How does a protein grip a helical surface where greasy side chains lie beside polar amides and charges? It has to cover the hydrocarbon without leaving the polar groups short of partners. That is the problem a nanobody faces here on a DUF2249 domain-containing protein.

The target sequence is: MAQENIELSEKPGDSGCACGHHHVEFPELDVQQIPGEVRHATIFGALEAIQPGRGLIIRTTHDPIPLLQQLGQRHPGKYNMEYLERGPQQWRIQFTLA

The starting nanobody is: QVQLVESGGGSVQPGESLRLSCQASGRNGNINVMAWYRQAPGKQRELVARIYFYGLKVYGDSAWGRFTISRDNTRNTVYLQMTSLNVEDTAVYYCNGLQFSPENYDEMDEYWGRGTQVTVSS

Backbone model:
């Protein structure tokens, strides 16, 4: 019963779905549209609200290194993180629960 | 003020390995994020690998599968283990560090080493 997913050579970080790999649509948050005064709190609130089996994509205009450091410091080991897009115009990072 | 000092560069033949080290000195506290970048002649500086204090690692395309970044937080030292080196890996390798400001943890100060030369030639 081999799956006809030709992208199997691309090792699943996509493991676990019954159909092989398919793209799960997670909400995407464009952080530039959040007012700066509440941006950090809004992003962390959204990340902390992720439910098991769900995820969130953060879209930024710069590599969000401070965010990633702070998230890992506040919640060690809680999240899996995957870069979906690495600039130069935008970064998209997917977060799921580990 | 923080100084980053690289070591371990040198000349090797293709297929050989090198281990780079970078030690931060001159301040209290750990460097939050440490990284290796490289710049070959005529090319732009590119990320090789980055490691966060809590252990997350991010690799650039050039390092994938061949290089491993690690850190010793008690010595404020970052390492880059390079294997299966080829001629395209010839570059100056730069240590990079980011540390939150003591007065404002929303800001990060950035530090660069002077670089260490890695030369791969047959």
């Amino acid at each position: 019963m081999a799956q006809e997913n030709i992208e199997l050579s691309e090792k699943p970080g996509d493991s676990g779905c019954a159909c092989g790999h398919h793209h799960v649509e997670f909400p995407e948050l464009d952080v530039q549209q959040i007012p700066g005064e509440v941006r950090h709190a809004t992003i962390f609130g959204a990340l902390e609200a992720i439910q098991p089996g769900r995820g969130l994509i953060i879209r930024t205009t710069h590599d969000p290194i401070p965010l990633l450091q702070q998230l890992g410091q506040r919640h060690p080991g809680k999240y899996n993180m995957e870069y979906l897009e690495r600039g130069p115009q935008q970064w998209r990072i997917q977060f799921t629960l580990a | 003020q923080v100084q980053l000092v690289e070591s371990g560069g040198g000349s090797v033949q293709p297929g050989e390995s090198l281990r780079l080290s970078c030690q931060a000195s001159g301040r209290n506290g750990n460097i939050n994020v440490m990284a290796w970048y490289r710049q070959a002649p005529g090319k732009q500086r590119e990320l090789v690998a980055r490691i966060y204090f809590y252990g997350l690692k991010v690799y650039g395309d050039s390092a994938w599968g061949r290089f491993t970044i690690s850190r010793d937080n008690t010595r404020n030292t970052v390492y880059l283990q390079m294997t299966s080196l080829n001629v395209e890996d010839t570059a100056v390798y730069y240590c990079n560090g980011l540390q939150f400001s003591p007065e404002n943890y929303d800001e990060m100060d950035e530090y660069w080493g002077r670089g260490t030369q890695v030369t791969v030639s047959s």

Residues are numbered sequentially along each chain, not by an antibody scheme. All structures and binding outcomes here are computer predictions, not measurements. Each step makes replacements in the binder and is compared with the parent, the best design so far.

What happens with Y52G+L98Y, when Y52 in CDR2 lies against the target's I65, L68 and Q69, and L98 in CDR3 also touches I65? The design ranks far worse, and no reliable binding pose emerges. Glycine removes a broad ring while tyrosine adds bulk nearby, and either could spoil the fit around the target's I65.

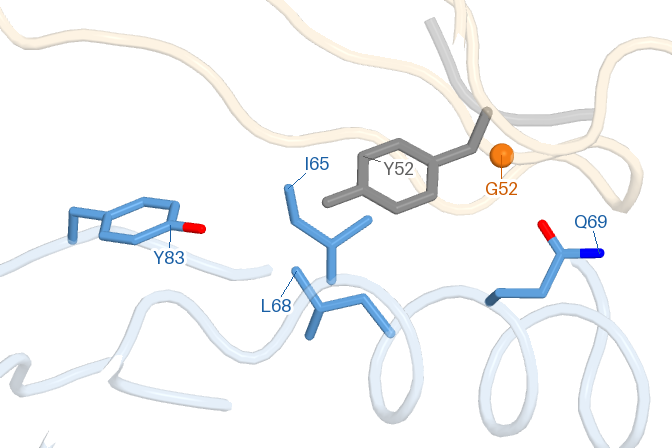
Y52G is shown near target residues I65, L68, Q69 and Y83, with the old side chain gray, the new one orange and the target's residues blue. These views use one predicted model apiece and draw its polar contacts as dashes; the text follows the consensus of the predictions, so the two can differ.

What does N32I do in CDR1, where the asparagine rests against the target's Q69? Predicted affinity decreases sharply, and the model cannot place the binder with confidence. A branched hydrocarbon is probably a poor substitute for a small polar group beside that glutamine.

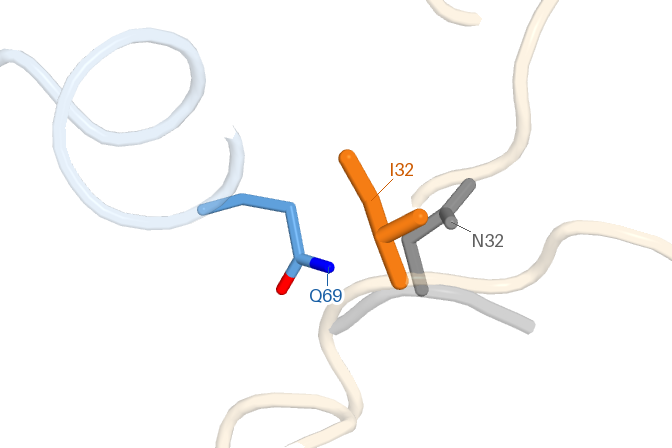
N32I is shown beside the target's Q69, with the variant laid onto the earlier design's pose.

How does Y52H+L56I+Y59L fare? Besides Y52, it changes L56, which touches the target's M81, and Y59, whose backbone hydrogen-bonds to the target's R86. It is predicted to impair binding and leaves the pose uncertain. The smaller, more polar histidine may cover the helix less well, but its effect cannot be separated from the others.

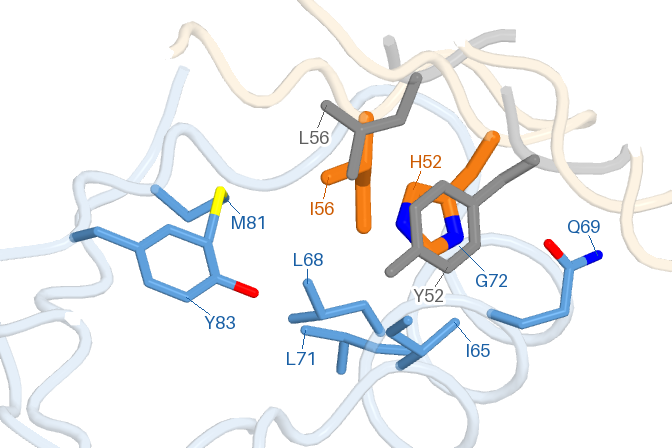
Y52H and L56I are shown with target residues including I65, L68, Q69 and M81.

What about F100I+E103G+Y105L in CDR3? F100 lies on the target's P66, Q69 and Q70, E103 has no lasting contact, and Y105 only grazes the target's Q70. The design ranks better and becomes the parent.

The pose shifts: I100 keeps the same partners, the backbones of G103 and N104 hydrogen-bond to the target's Q70, and L105 settles against its R39, H40 and L67. Glycine's flexibility may let the loop bring leucine onto this additional surface, though the credit belongs to the set.

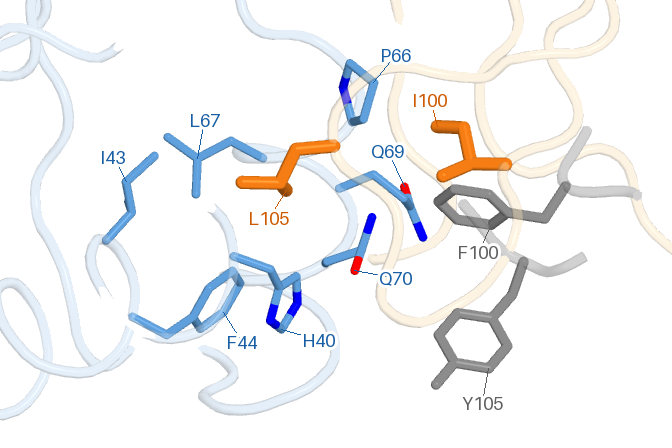
F100I and Y105L are shown with target residues including H40, P66, L67 and Q70.

How much does L56V+N104Q matter, with L56 now touching the target's L68 and the N104 backbone bonded to its Q70? The pair is predicted to be very harmful. Q104 keeps the bond, but V56 has no stable contact, and the binder's V58 comes away from the target's Y83. Valine may be too short to support this edge of the interface.

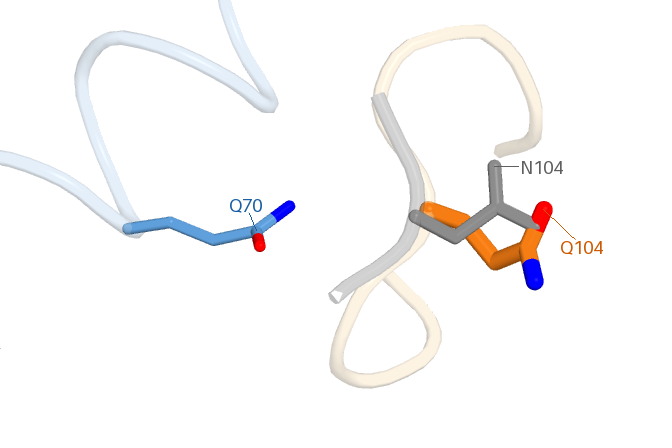
N104Q is shown beside the target's Q70.

What follows from R50F+Y54N+D106G? R50 forms a salt bridge with the target's D63 and touches I65, while D106 pairs with the target's R39. Y54 hydrogen-bonds to the backbone of the target's L68 and lies against L68, Q69 and G72. Predicted affinity decreases steeply, with no dependable pose. Losing the charge pairs and an aromatic ring together is a plausible cause, with the share of each unknown.

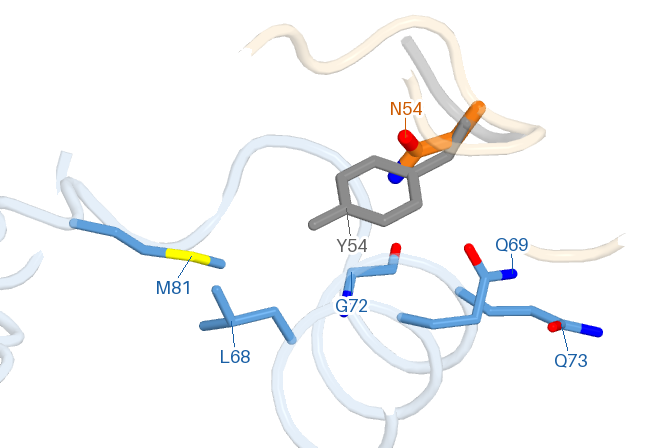
Y54N is shown near the target's L68, Q69, G72 and Q73, with the variant laid onto the earlier design's pose.

What does N32D+S101P bring, given that N32 touches the target's Q69 and S101 only brushes its Q70? It is predicted to improve binding and is carried forward. D32 stays against Q69, and the P101 backbone gains a hydrogen bond to Q70. Aspartate keeps asparagine's size and polarity, as isoleucine does not, and proline may hold CDR3 in a useful shape. Either could account for the gain.

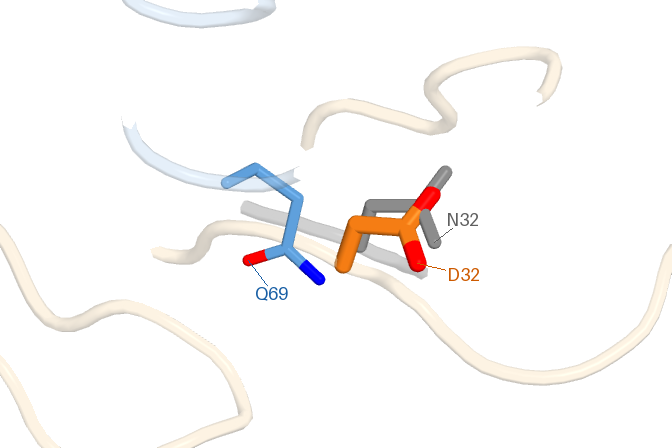
N32D is shown beside the target's Q69.

Does F53L make a difference in CDR2, where the phenylalanine now scarcely reaches the target's Q69? It is predicted to be harmless, with no real gain, so the parent stays. The L53 backbone hydrogen-bonds to Q69, and the ring appears dispensable.

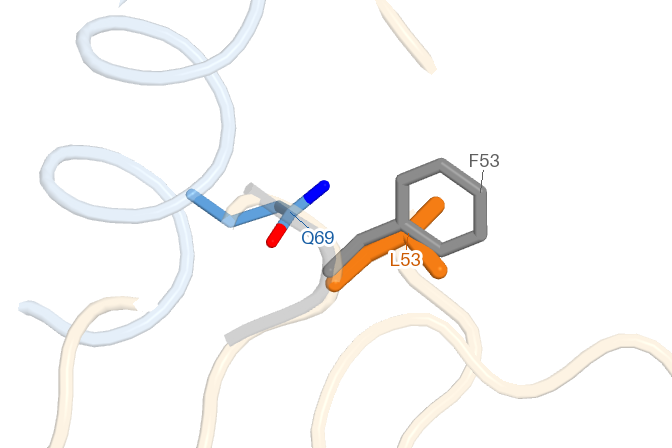
F53L is shown beside the target's Q69.

What does G103R do to a glycine whose backbone bonds to the target's Q70? The design ranks about the same and is not kept. R103 trades that bond for contact with the target's H40, but brings its positive charge near the target's R74. The gains and costs may cancel.

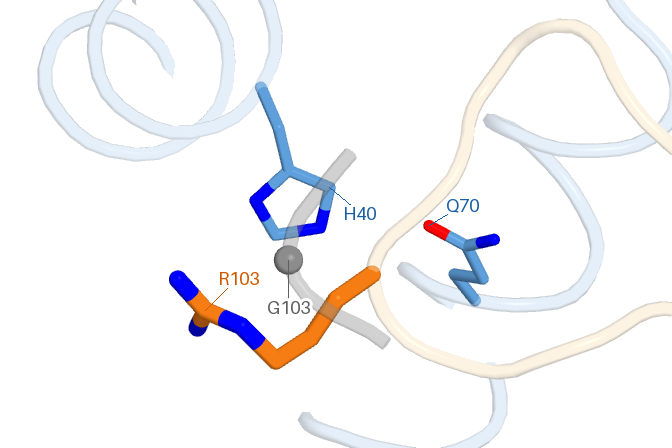
G103R is shown with the target's H40 and Q70.

How does Y59D+I100F+N104L compare? Y59 now only skims the target's R86, I100 covers its I65, P66 and Q69, and the N104 backbone bonds to its Q70. Predicted affinity decreases.

The D59 backbone bonds to R86, F100 keeps isoleucine's partners, and L104 exchanges its bond for contact with the target's H40. Meanwhile the binder's D106 loses its salt bridge to the target's R39, and its M108 leaves the target's P66. A rearranged CDR3 seems to cost more than the new contacts return.

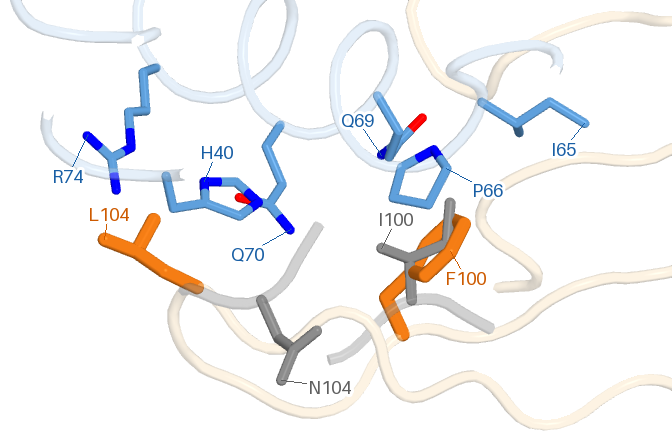
I100F and N104L are shown with target residues including H40, I65, P66 and Q70.

What happens under Y52D+F53L+G103S, which alters the ring covering the target's I65, L68 and Q69, a slight contact with Q69, and the glycine bonded to Q70? The design ranks far worse and has no convincing pose. F53L alone is neutral and position 103 tolerates arginine, so suspicion falls on aspartate, which would put a charge against hydrocarbon.

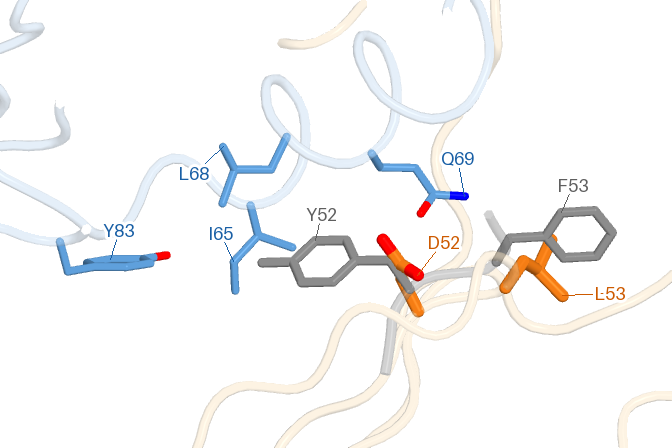
Y52D and F53L are shown with the target's I65, L68, Q69 and Y83.

What is the effect of L98T+I100Q+P101V, where L98 and I100 share the target's I65, I100 also covers P66 and Q69, and P101 bonds to its Q70? It is predicted to impair binding severely. T98 only grazes the target's I65, Q100 only brushes its Q69, Q70 and Q73, and V101 holds no lasting contact. The polar replacements probably give up nonpolar packing, and the loop may also miss proline's rigidity.

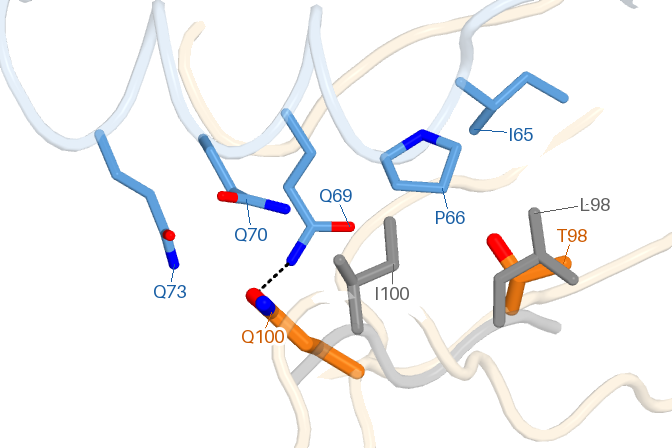
I100Q and L98T are shown with the target's I65, P66, Q69, Q70 and Q73.

And Y52F+P101D+M108L, with Y52 on the target's I65, L68 and Q69, P101 bonded to its Q70, and M108 on its P66? Predicted affinity decreases greatly. F52 and L108 keep their predecessors' contacts, whereas D101 has no steady partner. This points toward the loss of proline, although tyrosine's missing hydroxyl could matter too.

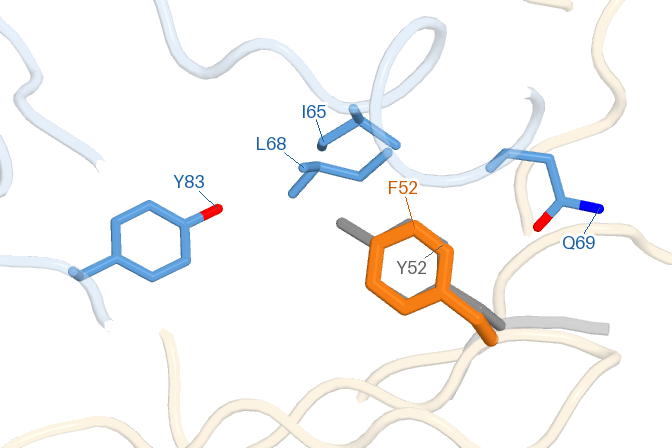
Y52F is shown with the target's I65, L68, Q69 and Y83.

Where does Y52L+P101R lead, again changing the ring over the target's I65, L68 and Q69 and the proline bonded to its Q70? The pair is predicted to be very harmful, and the pose becomes uncertain. Leucine lacks a flat aromatic face and arginine does not constrain the backbone, so either may be responsible.

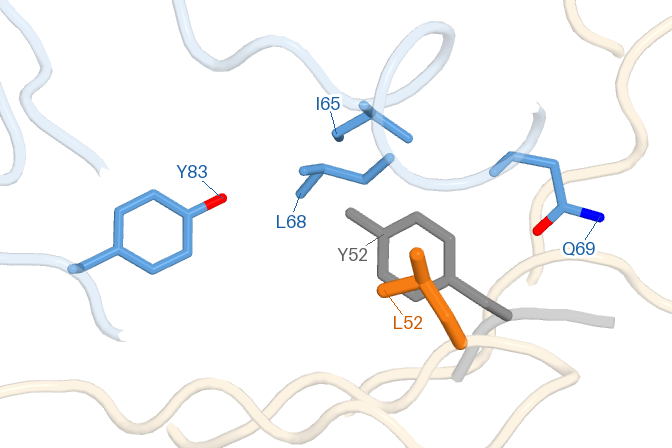
Y52L is shown with the target's I65, L68, Q69 and Y83.

What of Y52S+E107F, which changes that same tyrosine and a glutamate in slight contact with the target's P66? It ranks far worse, with no trustworthy pose. Serine probably leaves much of the target's I65 and L68 uncovered, though the new phenylalanine could also disturb CDR3.

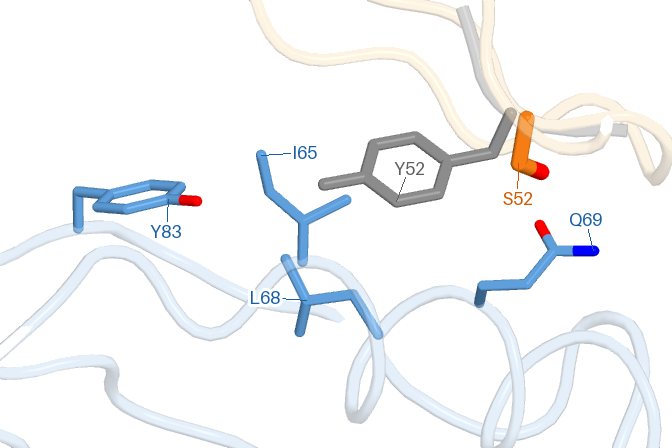
Y52S is shown with the target's I65, L68, Q69 and Y83.

How does L98W affect the leucine's contact with the target's I65? It is predicted to impair binding. Despite its size, W98 hardly reaches I65. The binder's L105 moves from the target's L67 to P66, and its D106 loses the salt bridge to the target's R39. The large ring seems to displace the loop.

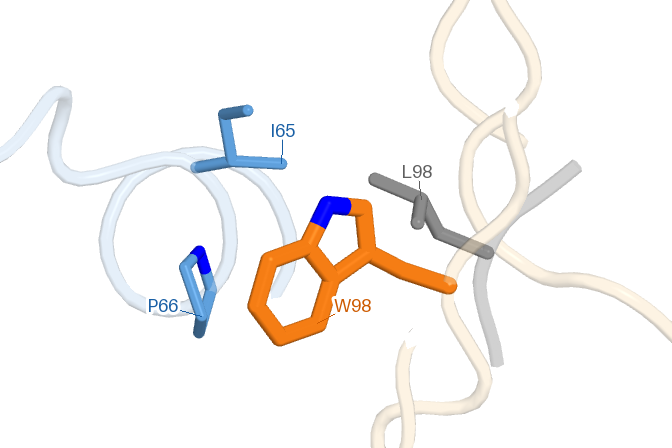
L98W is shown with the target's I65 and P66.

What does F53S do where phenylalanine makes only glancing contact with the target's Q69? It is predicted to be helpful and is kept. S53 hydrogen-bonds to Q69 through both backbone and side chain, although the binder's L56 loses contact with the target's M81. Leucine gains the backbone bond without ranking better, so serine's hydroxyl or small size likely makes the difference.

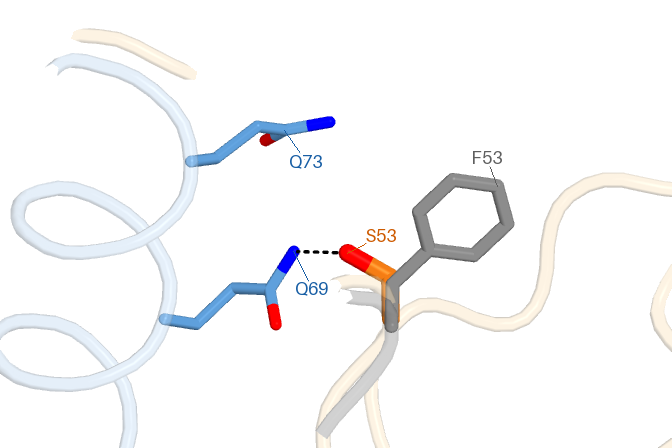
F53S is shown with the target's Q69 and Q73.

That design is the best overall. It carries N32D+F53S+F100I+S101P+E103G+Y105L, ranks far better than the start, and has a confidently predicted interface.

Its sequence is: QVQLVESGGGSVQPGESLRLSCQASGRNGNIDVMAWYRQAPGKQRELVARIYSYGLKVYGDSAWGRFTISRDNTRNTVYLQMTSLNVEDTAVYYCNGLQIPPGNLDEMDEYWGRGTQVTVSS

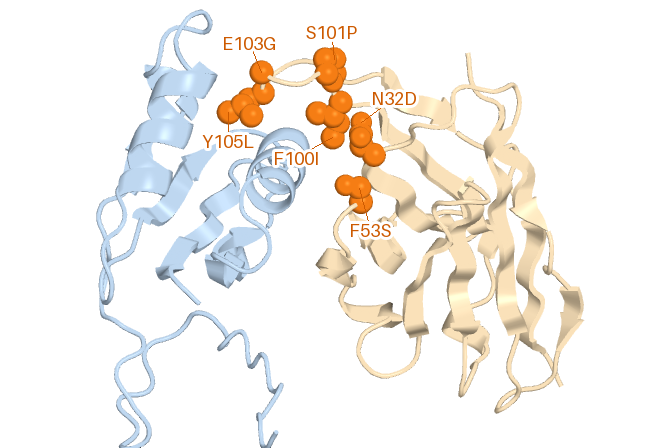
The whole final complex is shown with the target pale blue, the binder pale orange and the side chains that differ from the start as orange spheres.

So what does this target want? The predictions favor nonpolar cover for its I65, P66 and L68, supplied by the binder's V33, Y52, L98, I100 and M108, with Y54 alongside and V58 on the target's Y83. The binder's L105 extends that cover to the target's H40, I43, F44 and L67. Every design that loses Y52 ranks lower, though that residue is never replaced alone.

Around this core, the predictions favor small polar residues at binder positions 32 and 53 beside the target's Q69, and a CDR3 with P101 that offers backbone hydrogen bonds to the target's Q70. The binder's R50 and D106 pair with the target's D63 and R39. The changes to avoid are a branched hydrocarbon at binder position 32, a bulky ring at 98 and, less certainly, polar replacements in the core, a shorter side chain at 56 or the loss of proline at 101.